# Fitting an antibody Fv to an HTH LytTR-type domain-containing protein

Target sequence: MESINLENNLKLSFEKLPHTIRLIISKTDEEWVCKKETLKKLFEFVNIDQAHVFRGRLQLIKIDDRITIQIKNENISTISAKTFKEVLNKLK

Starting Fv: VH: EVQLVQSGAEVKKPGSSVKVSCKASGYTFTDDETSWVRQAPGQGLEWMGEIDNEDGITYYAQKFQGRVTITADESTSTAYMELSSLRSEDTAVYYCARIVFTGNYLIWYWGQGTLVTVSS VL: NFMLTQPHSVSESPGKTVTISCTRSSGSIDDNSVQWYQQRPGSAPTTVIYRDDIRLSGVPDRFSGSIDSSSNSASLTISGLKTEDEADYYCQSTDISRQTEVFGGGTKLTVL

Predicted starting complex, target first:
């Protein structure tokens, strides 16, 4: 399971499933929210200048080289698209 | 347009359980949530918990942890709230609400409410 | 866990302006969006304002929401008061750190 450390003891984790990747936001190992998407669509998301993945409690919004992570439409952290893509490459 | 229809009023004895349903109809975008809020007679709104309808993850107010169970059935667009070990102070109108996140919205659409009366 | 505190009641005459406050007990009011709901007697709540200051479609423009960071509060302002505005009003915000929802205690608006 790959992960990216976020602000305020939050973590974005990537769990590989047979057909999808489960993206998990947790605080101190307590899972707050998760959403599933295919690796193909996650690569499409990270490679487009302006993109949006997930529509519910967890949302990822890309503008240029920054990805904003929202829970319940509140910004909780921002990460680089480079870092996100490096993790996706480790998932194949 | 989203419309929420809740199950009918119930009269319950102390110590029993109640399960209230909340059926959504109309076109909605994916990934909405169902929240449950109760209101005792003459009192304010009290949040009980909510569920992410897609992944089934639940979030409970500490007061109700252990007594409330919230579930969702995507195939019927119906959410459920079950409250166990009922007491007279659980007499209230129970509301469901659908939380819509589409775009930059954060909009609650409320059901009509379900009166649950707990009496001995 | 933060609380949202509202006055128990407010009253004002038709045609006048009323402001209902919603004060956050800890952390910043700016950290989480504030919603406002109207509840008429015997009815379910309905959304009036979401994300601090955005009116739901169909809500008259005499309703407005605002944030005051210095007093750590949100406000609902109703101008040109009408008798149909007589209702209970609730503020609400999400406690992201606990993944819970917080409602204010409610304010009964009387239009005299």

The site on this HTH LytTR-type domain-containing protein spans several strands and loops and is largely basic. Target R57 and K72 face heavy-chain E33 and E50 and light-chain E101, while target K35 pairs with heavy-chain D52 and E54. The light chain also meets target W32, I71, N73 and E74. Numbering is sequential along each chain.

All structures and binding effects here come from a prediction model, not from laboratory measurements. Each mutant is built on the running best, initially the starting Fv, and compared with it.

## The edge around target N73 and E74

The first mutant is heavy-chain E33->D + Y105->G with light-chain S33->P + I96->D. Heavy-chain E33 pairs with target R57, and the Y105 backbone hydrogen-bonds to target N73. Light-chain S33 hydrogen-bonds to target E74, and I96 rests against target I71 and E74.

It scores below the running best. The shorter acid keeps its salt bridge, but those hydrogen bonds and the isoleucine's packing disappear. Any of these losses could contribute.

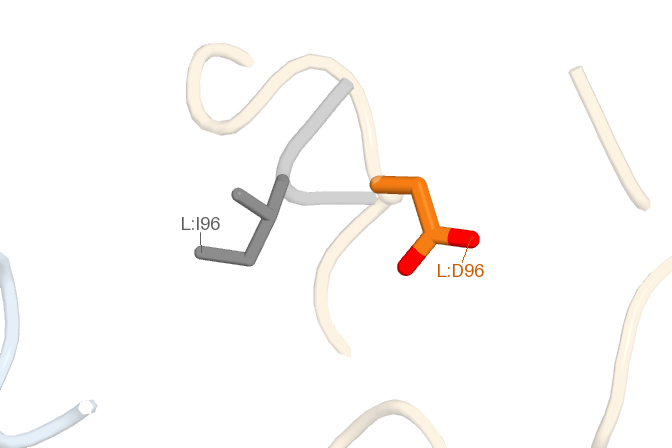
Light-chain I96->D with the old binder laid onto the new pose, old side chain gray and new orange; target residues, blue elsewhere, are too distant to draw. The close-ups each come from a single predicted structure, whose polar contacts are dashed; the discussion ignores those that don't recur across predictions.

Light-chain R51->Q replaces an arginine that hydrogen-bonds to the backbone of target N73. Predicted binding is essentially unchanged, and the edit is not kept. Glutamine only grazes N73, suggesting that this bond contributes little.

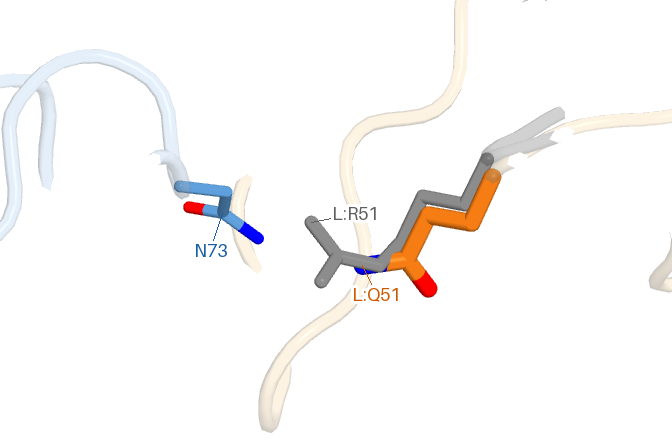
Light-chain R51->Q beside target N73.

Next comes heavy-chain G103->D + L106->Y with light-chain D52->N + T100->S. The glycine brushes target Q59 and N73, the leucine brushes target K72 and N73, and neither light-chain residue has a consistent partner.

The mutant scores about level with the running best, which stays. Heavy-chain D103 gains a salt bridge to target R55 and Y106 leans on target K72, yet the added contacts bring no clear net benefit.

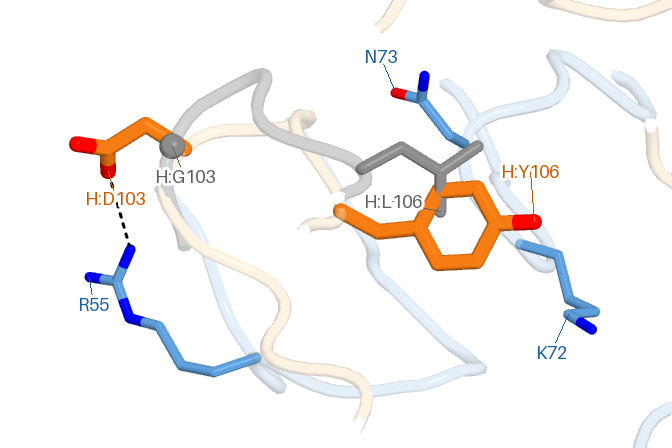
Heavy-chain G103->D + L106->Y with target R55, K72 and N73.

Light-chain I96->D now appears alone, replacing the side chain that lies against target I71 and E74. It is predicted to diminish binding sharply, and the model cannot place the Fv reliably. Trading a hydrophobic contact for a negative charge near target E74 is a plausible cause. The contacts do not explain why the first mutant, which includes this edit, suffers less.

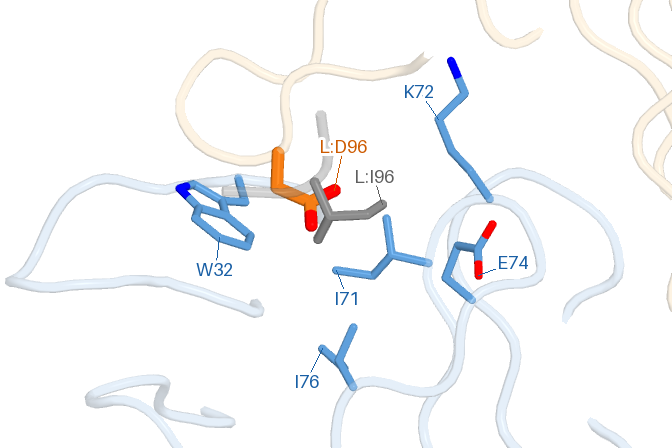
Light-chain I96->D among target W32, I71, K72, E74 and I76.

## The basic patch of target K35, R57 and K72

Heavy-chain F101->S removes a CDR-H3 ring that covers target G56, R57 and K72. The result scores below the running best. Serine hydrogen-bonds with target G56 and Q59, and other polar contacts appear, but heavy-chain I57 leaves target V33 and heavy-chain Y59 loses its bond to target W32. The new bonds probably cannot replace the ring's broad packing.

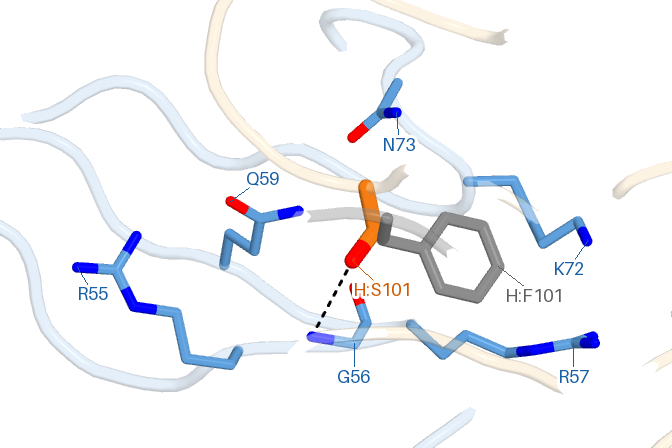
Heavy-chain F101->S with target G56, R57, Q59 and K72.

Heavy-chain D52->Y is combined with light-chain D31->N + N32->R + I96->Y. The heavy-chain aspartate pairs with target K35. Light-chain D31 and N32 skim target E74, while I96 contacts target I71 and E74.

This mutant scores far below the running best, with no dependable docking geometry. A lost salt bridge or crowding by the tyrosines could be responsible, but the edits cannot be separated.

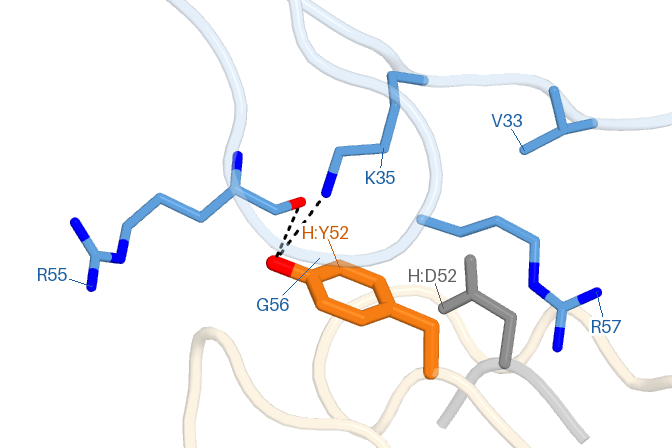
Heavy-chain D52->Y near target V33, K35 and R57.

Light-chain T94->F changes a CDR-L3 threonine that only just reaches target K72. The edit is predicted to boost binding greatly, and the mutant becomes the running best. The ring lies against both target R57 and K72. Arginine and lysine carry their charges on long hydrocarbon stems, so phenylalanine likely adds close packing while neighboring acids satisfy the charged tips.

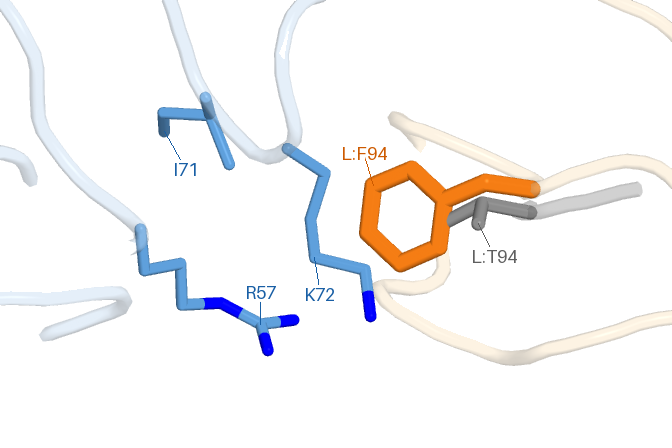
Light-chain T94->F with target R57, I71 and K72.

Heavy-chain D52->E + light-chain F94->T lengthens an acid paired with target K35 and removes the ring from target R57 and K72. Predicted binding falls steeply. The glutamate bridges to both target K35 and R57, and the threonine still meets K72, but heavy-chain E54 and D55 lose their respective holds on target K35 and C34. Given the previous mutant, losing the ring is the likelier cause.

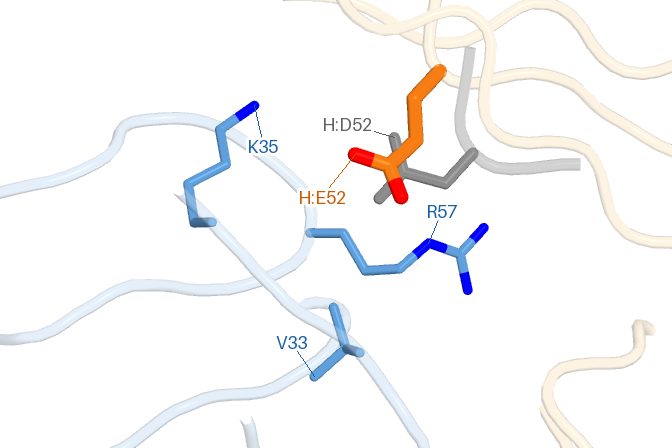
Heavy-chain D52->E with target V33, K35 and R57.

Heavy-chain F101->Y + light-chain N32->A adds a hydroxyl to the ring over target G56, R57 and K72 and trims a residue at the fringe of target E74. The pair scores above the running best and replaces it.

Tyrosine keeps the ring's contacts and extends to target N73, while alanine settles against target E74. Light-chain F94 loses target R57 but retains K72. A closer fit along target K72 to E74 may explain the gain, though neither edit is tested alone.

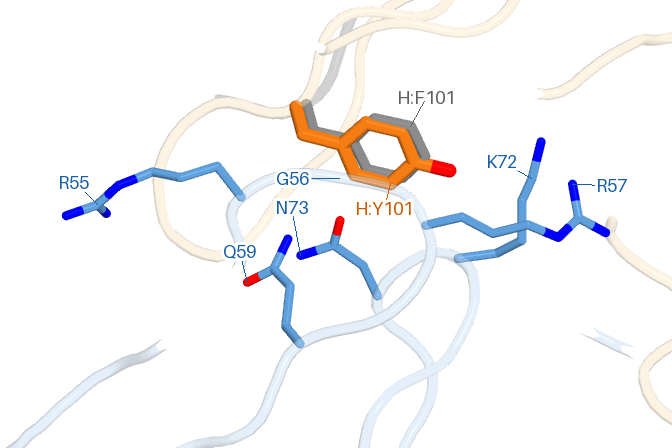
Heavy-chain F101->Y with target G56, R57, K72 and N73.

## CDR-H2 and the light-chain loops

The next mutant carries heavy-chain E33->T + E54->Y + D55->L and light-chain F94->K. In that order, the old residues bridge to target R57 and K72, bridge to target K35, hydrogen-bond to the target C34 backbone, and lie along target K72.

It scores far below the running best, and no convincing complex emerges. Removing three acids and adding a lysine opposite a basic surface probably spoils the charge match, on top of losing the ring.

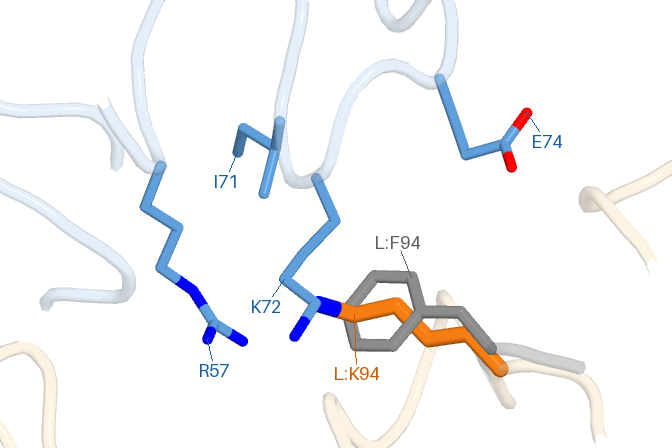
Light-chain F94->K laid onto the earlier design's pose, with target R57, I71, K72 and E74.

Heavy-chain D55->E + Y105->L comes with light-chain S33->M + Q99->I. The aspartate bonds to the target C34 backbone, the tyrosine now grazes target N73, and the serine bonds to target E74. The glutamine touches target W32 and hydrogen-bonds to target R57.

Together they are predicted to diminish binding severely. The new isoleucine contacts target W32 and I71, and the leucine's backbone bonds to target N73, but side-chain hydrogen bonds to target C34, E74 and R57 are gone. Those losses may outweigh the added contacts.

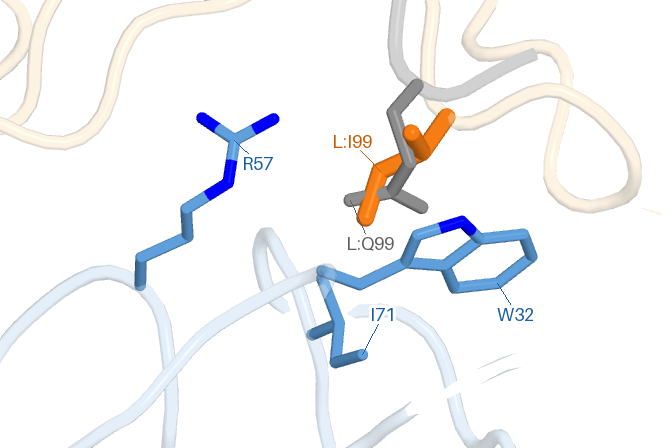
Light-chain Q99->I with target W32, R57 and I71.

Heavy-chain E33->D + Y101->F with light-chain A32->N + F94->T shortens the acid bridging target R57 and K72. It also reverts the three kept edits, which together contact target G56, R57 and K72 to E74.

The mutant lands below the running best. Heavy-chain D33 pairs only with target R57, and light-chain N32 scarcely reaches target E74, though heavy-chain F101 keeps the tyrosine's packing. Undoing earlier gains could be enough to explain the drop.

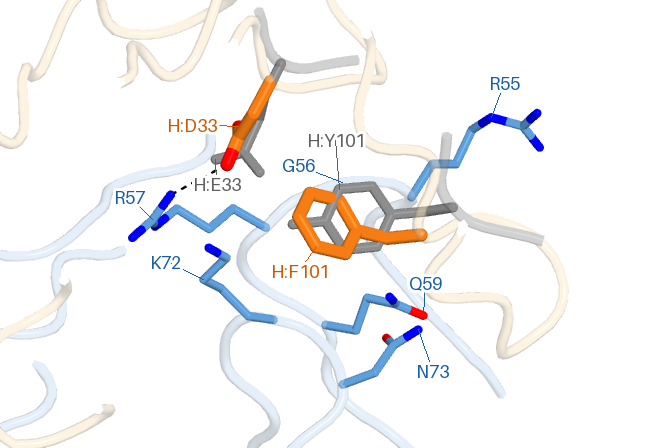
Heavy-chain Y101->F + E33->D with target G56, R57, K72 and N73.

Heavy-chain D52->K + E54->D + Y105->G is joined by light-chain S33->K. Both old acids pair with target K35, the tyrosine brushes target N73, and the serine bonds to target E74 through backbone and side chain. The combination is predicted to boost binding, and all four edits enter the running best.

Heavy-chain K52 lies along target V33 and R57 and bonds to the target C34 backbone, which heavy-chain D55 releases. It sits near the like charge of target K35, but heavy-chain D54 and now D31 both pair with K35, perhaps offsetting the repulsion. Light-chain K33 rests against target E74 and keeps the backbone bond, while heavy-chain G105 makes little contact. No single edit can take the credit.

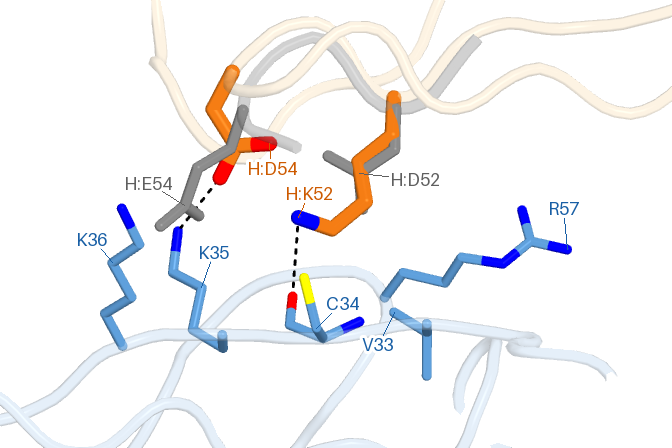
Heavy-chain D52->K + E54->D with target V33, C34, K35 and R57.

## The CDR3 loops and the CDR-H1 rim

Light-chain A32->Y + F94->T alters residues lying against target E74 and K72, respectively. It scores below the running best. Both replacements keep those partners, although heavy-chain D31 slips off target R55 and G56. Threonine probably covers the target lysine less well than a ring does, consistent with every mutant that restores it.

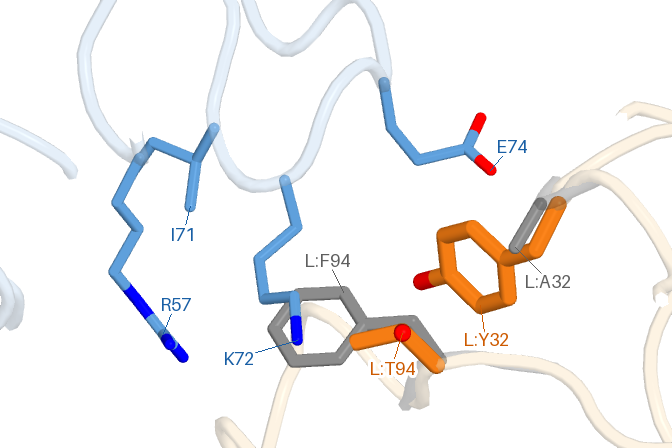
Light-chain F94->T + A32->Y with target R57, I71, K72 and E74.

Heavy-chain G105->H + light-chain E101->Q changes a glycine skimming target N73 and an acid paired with target K72. A large loss of binding is predicted. The backbone bond to target N73 shifts from heavy-chain L106 to H105, and the neutral glutamine hardly meets K72. The missing salt bridge is the leading suspect, although histidine may contribute.

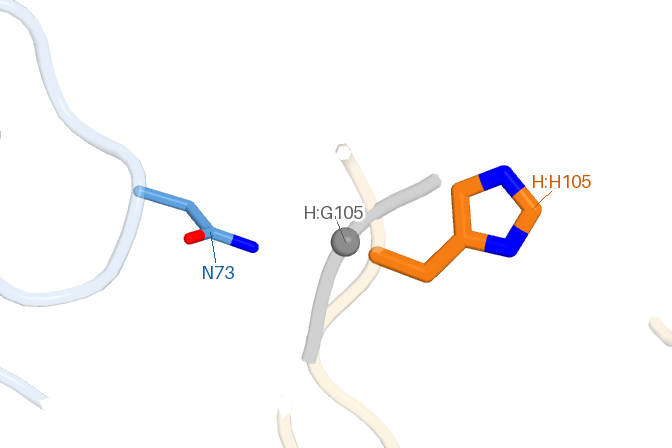
Heavy-chain G105->H beside target N73.

In heavy-chain L106->Y + light-chain I96->D, the old leucine contacts target K72 and bonds to target N73 through its backbone, while the isoleucine touches target W32 and E74. This pair is predicted to diminish binding.

Tyrosine meets target K72 and N73 without that bond, and aspartate only brushes target W32 and I76. Every mutant with light-chain D96 scores below its parent, whereas heavy-chain Y106 also occurs in a neutral one, which points toward the aspartate.

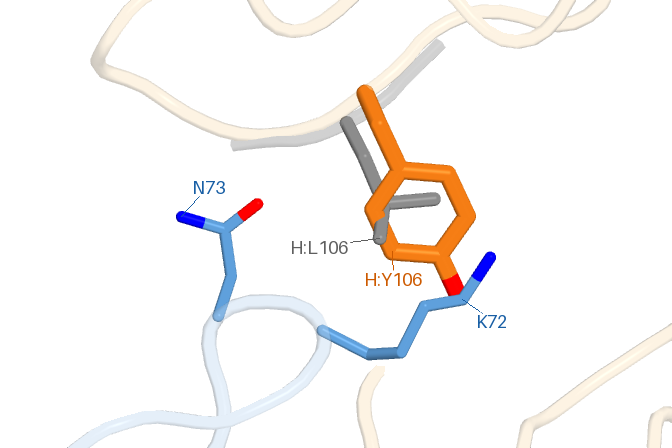
Heavy-chain L106->Y with target K72 and N73.

Heavy-chain F29->E replaces a ring in marginal contact with target R55. The mutant scores about the same as the running best and is not kept. Glutamate finds no lasting partner, suggesting that this position is too peripheral to exploit the target's charge.

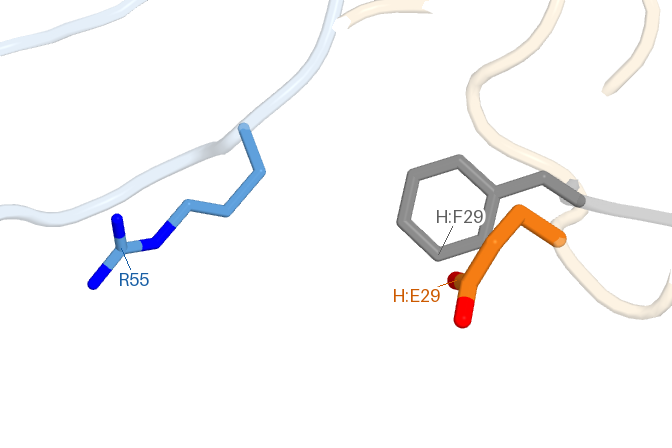
Heavy-chain F29->E near target R55.

## The whole interface

The best design overall scores far above the start. It carries heavy-chain D52->K + E54->D + F101->Y + Y105->G and light-chain N32->A + S33->K + T94->F.

Final Fv: VH: EVQLVQSGAEVKKPGSSVKVSCKASGYTFTDDETSWVRQAPGQGLEWMGEIKNDDGITYYAQKFQGRVTITADESTSTAYMELSSLRSEDTAVYYCARIVYTGNGLIWYWGQGTLVTVSS VL: NFMLTQPHSVSESPGKTVTISCTRSSGSIDDAKVQWYQQRPGSAPTTVIYRDDIRLSGVPDRFSGSIDSSSNSASLTISGLKTEDEADYYCQSFDISRQTEVFGGGTKLTVL

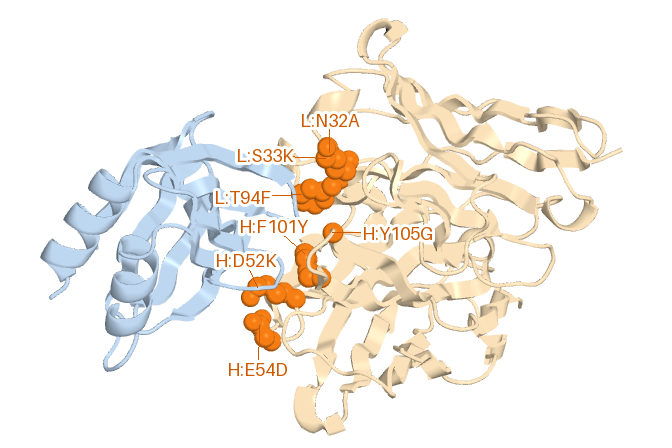
The final complex, target pale blue and binder pale orange, with side chains that differ from the start as orange spheres.

The predictions favor surrounding target R57 and K72 with both acids and aromatic rings. Heavy-chain E33 and E50 and light-chain E101 supply the charges. Light-chain F94 and an aromatic at heavy-chain 101 supply the packing, and single edits support the value of a ring at both positions.

On one flank, the favored design meets target K35 with heavy-chain D31 and D54, and in that setting accommodates a lysine at heavy-chain 52. On the other, it places hydrophobic light-chain I96 against target W32 and E74, with small light-chain A32 and the backbone of light-chain 33 also meeting E74. Heavy-chain Y59 and light-chain Q99 add hydrogen bonds to target R57.

The predictions argue most directly against aspartate at light-chain 96 and against small polar replacements for either central ring. Combined edits also caution against neutralizing the acids around target R57 and K72. Extra acids on the rim facing target R55 show no clear predicted benefit.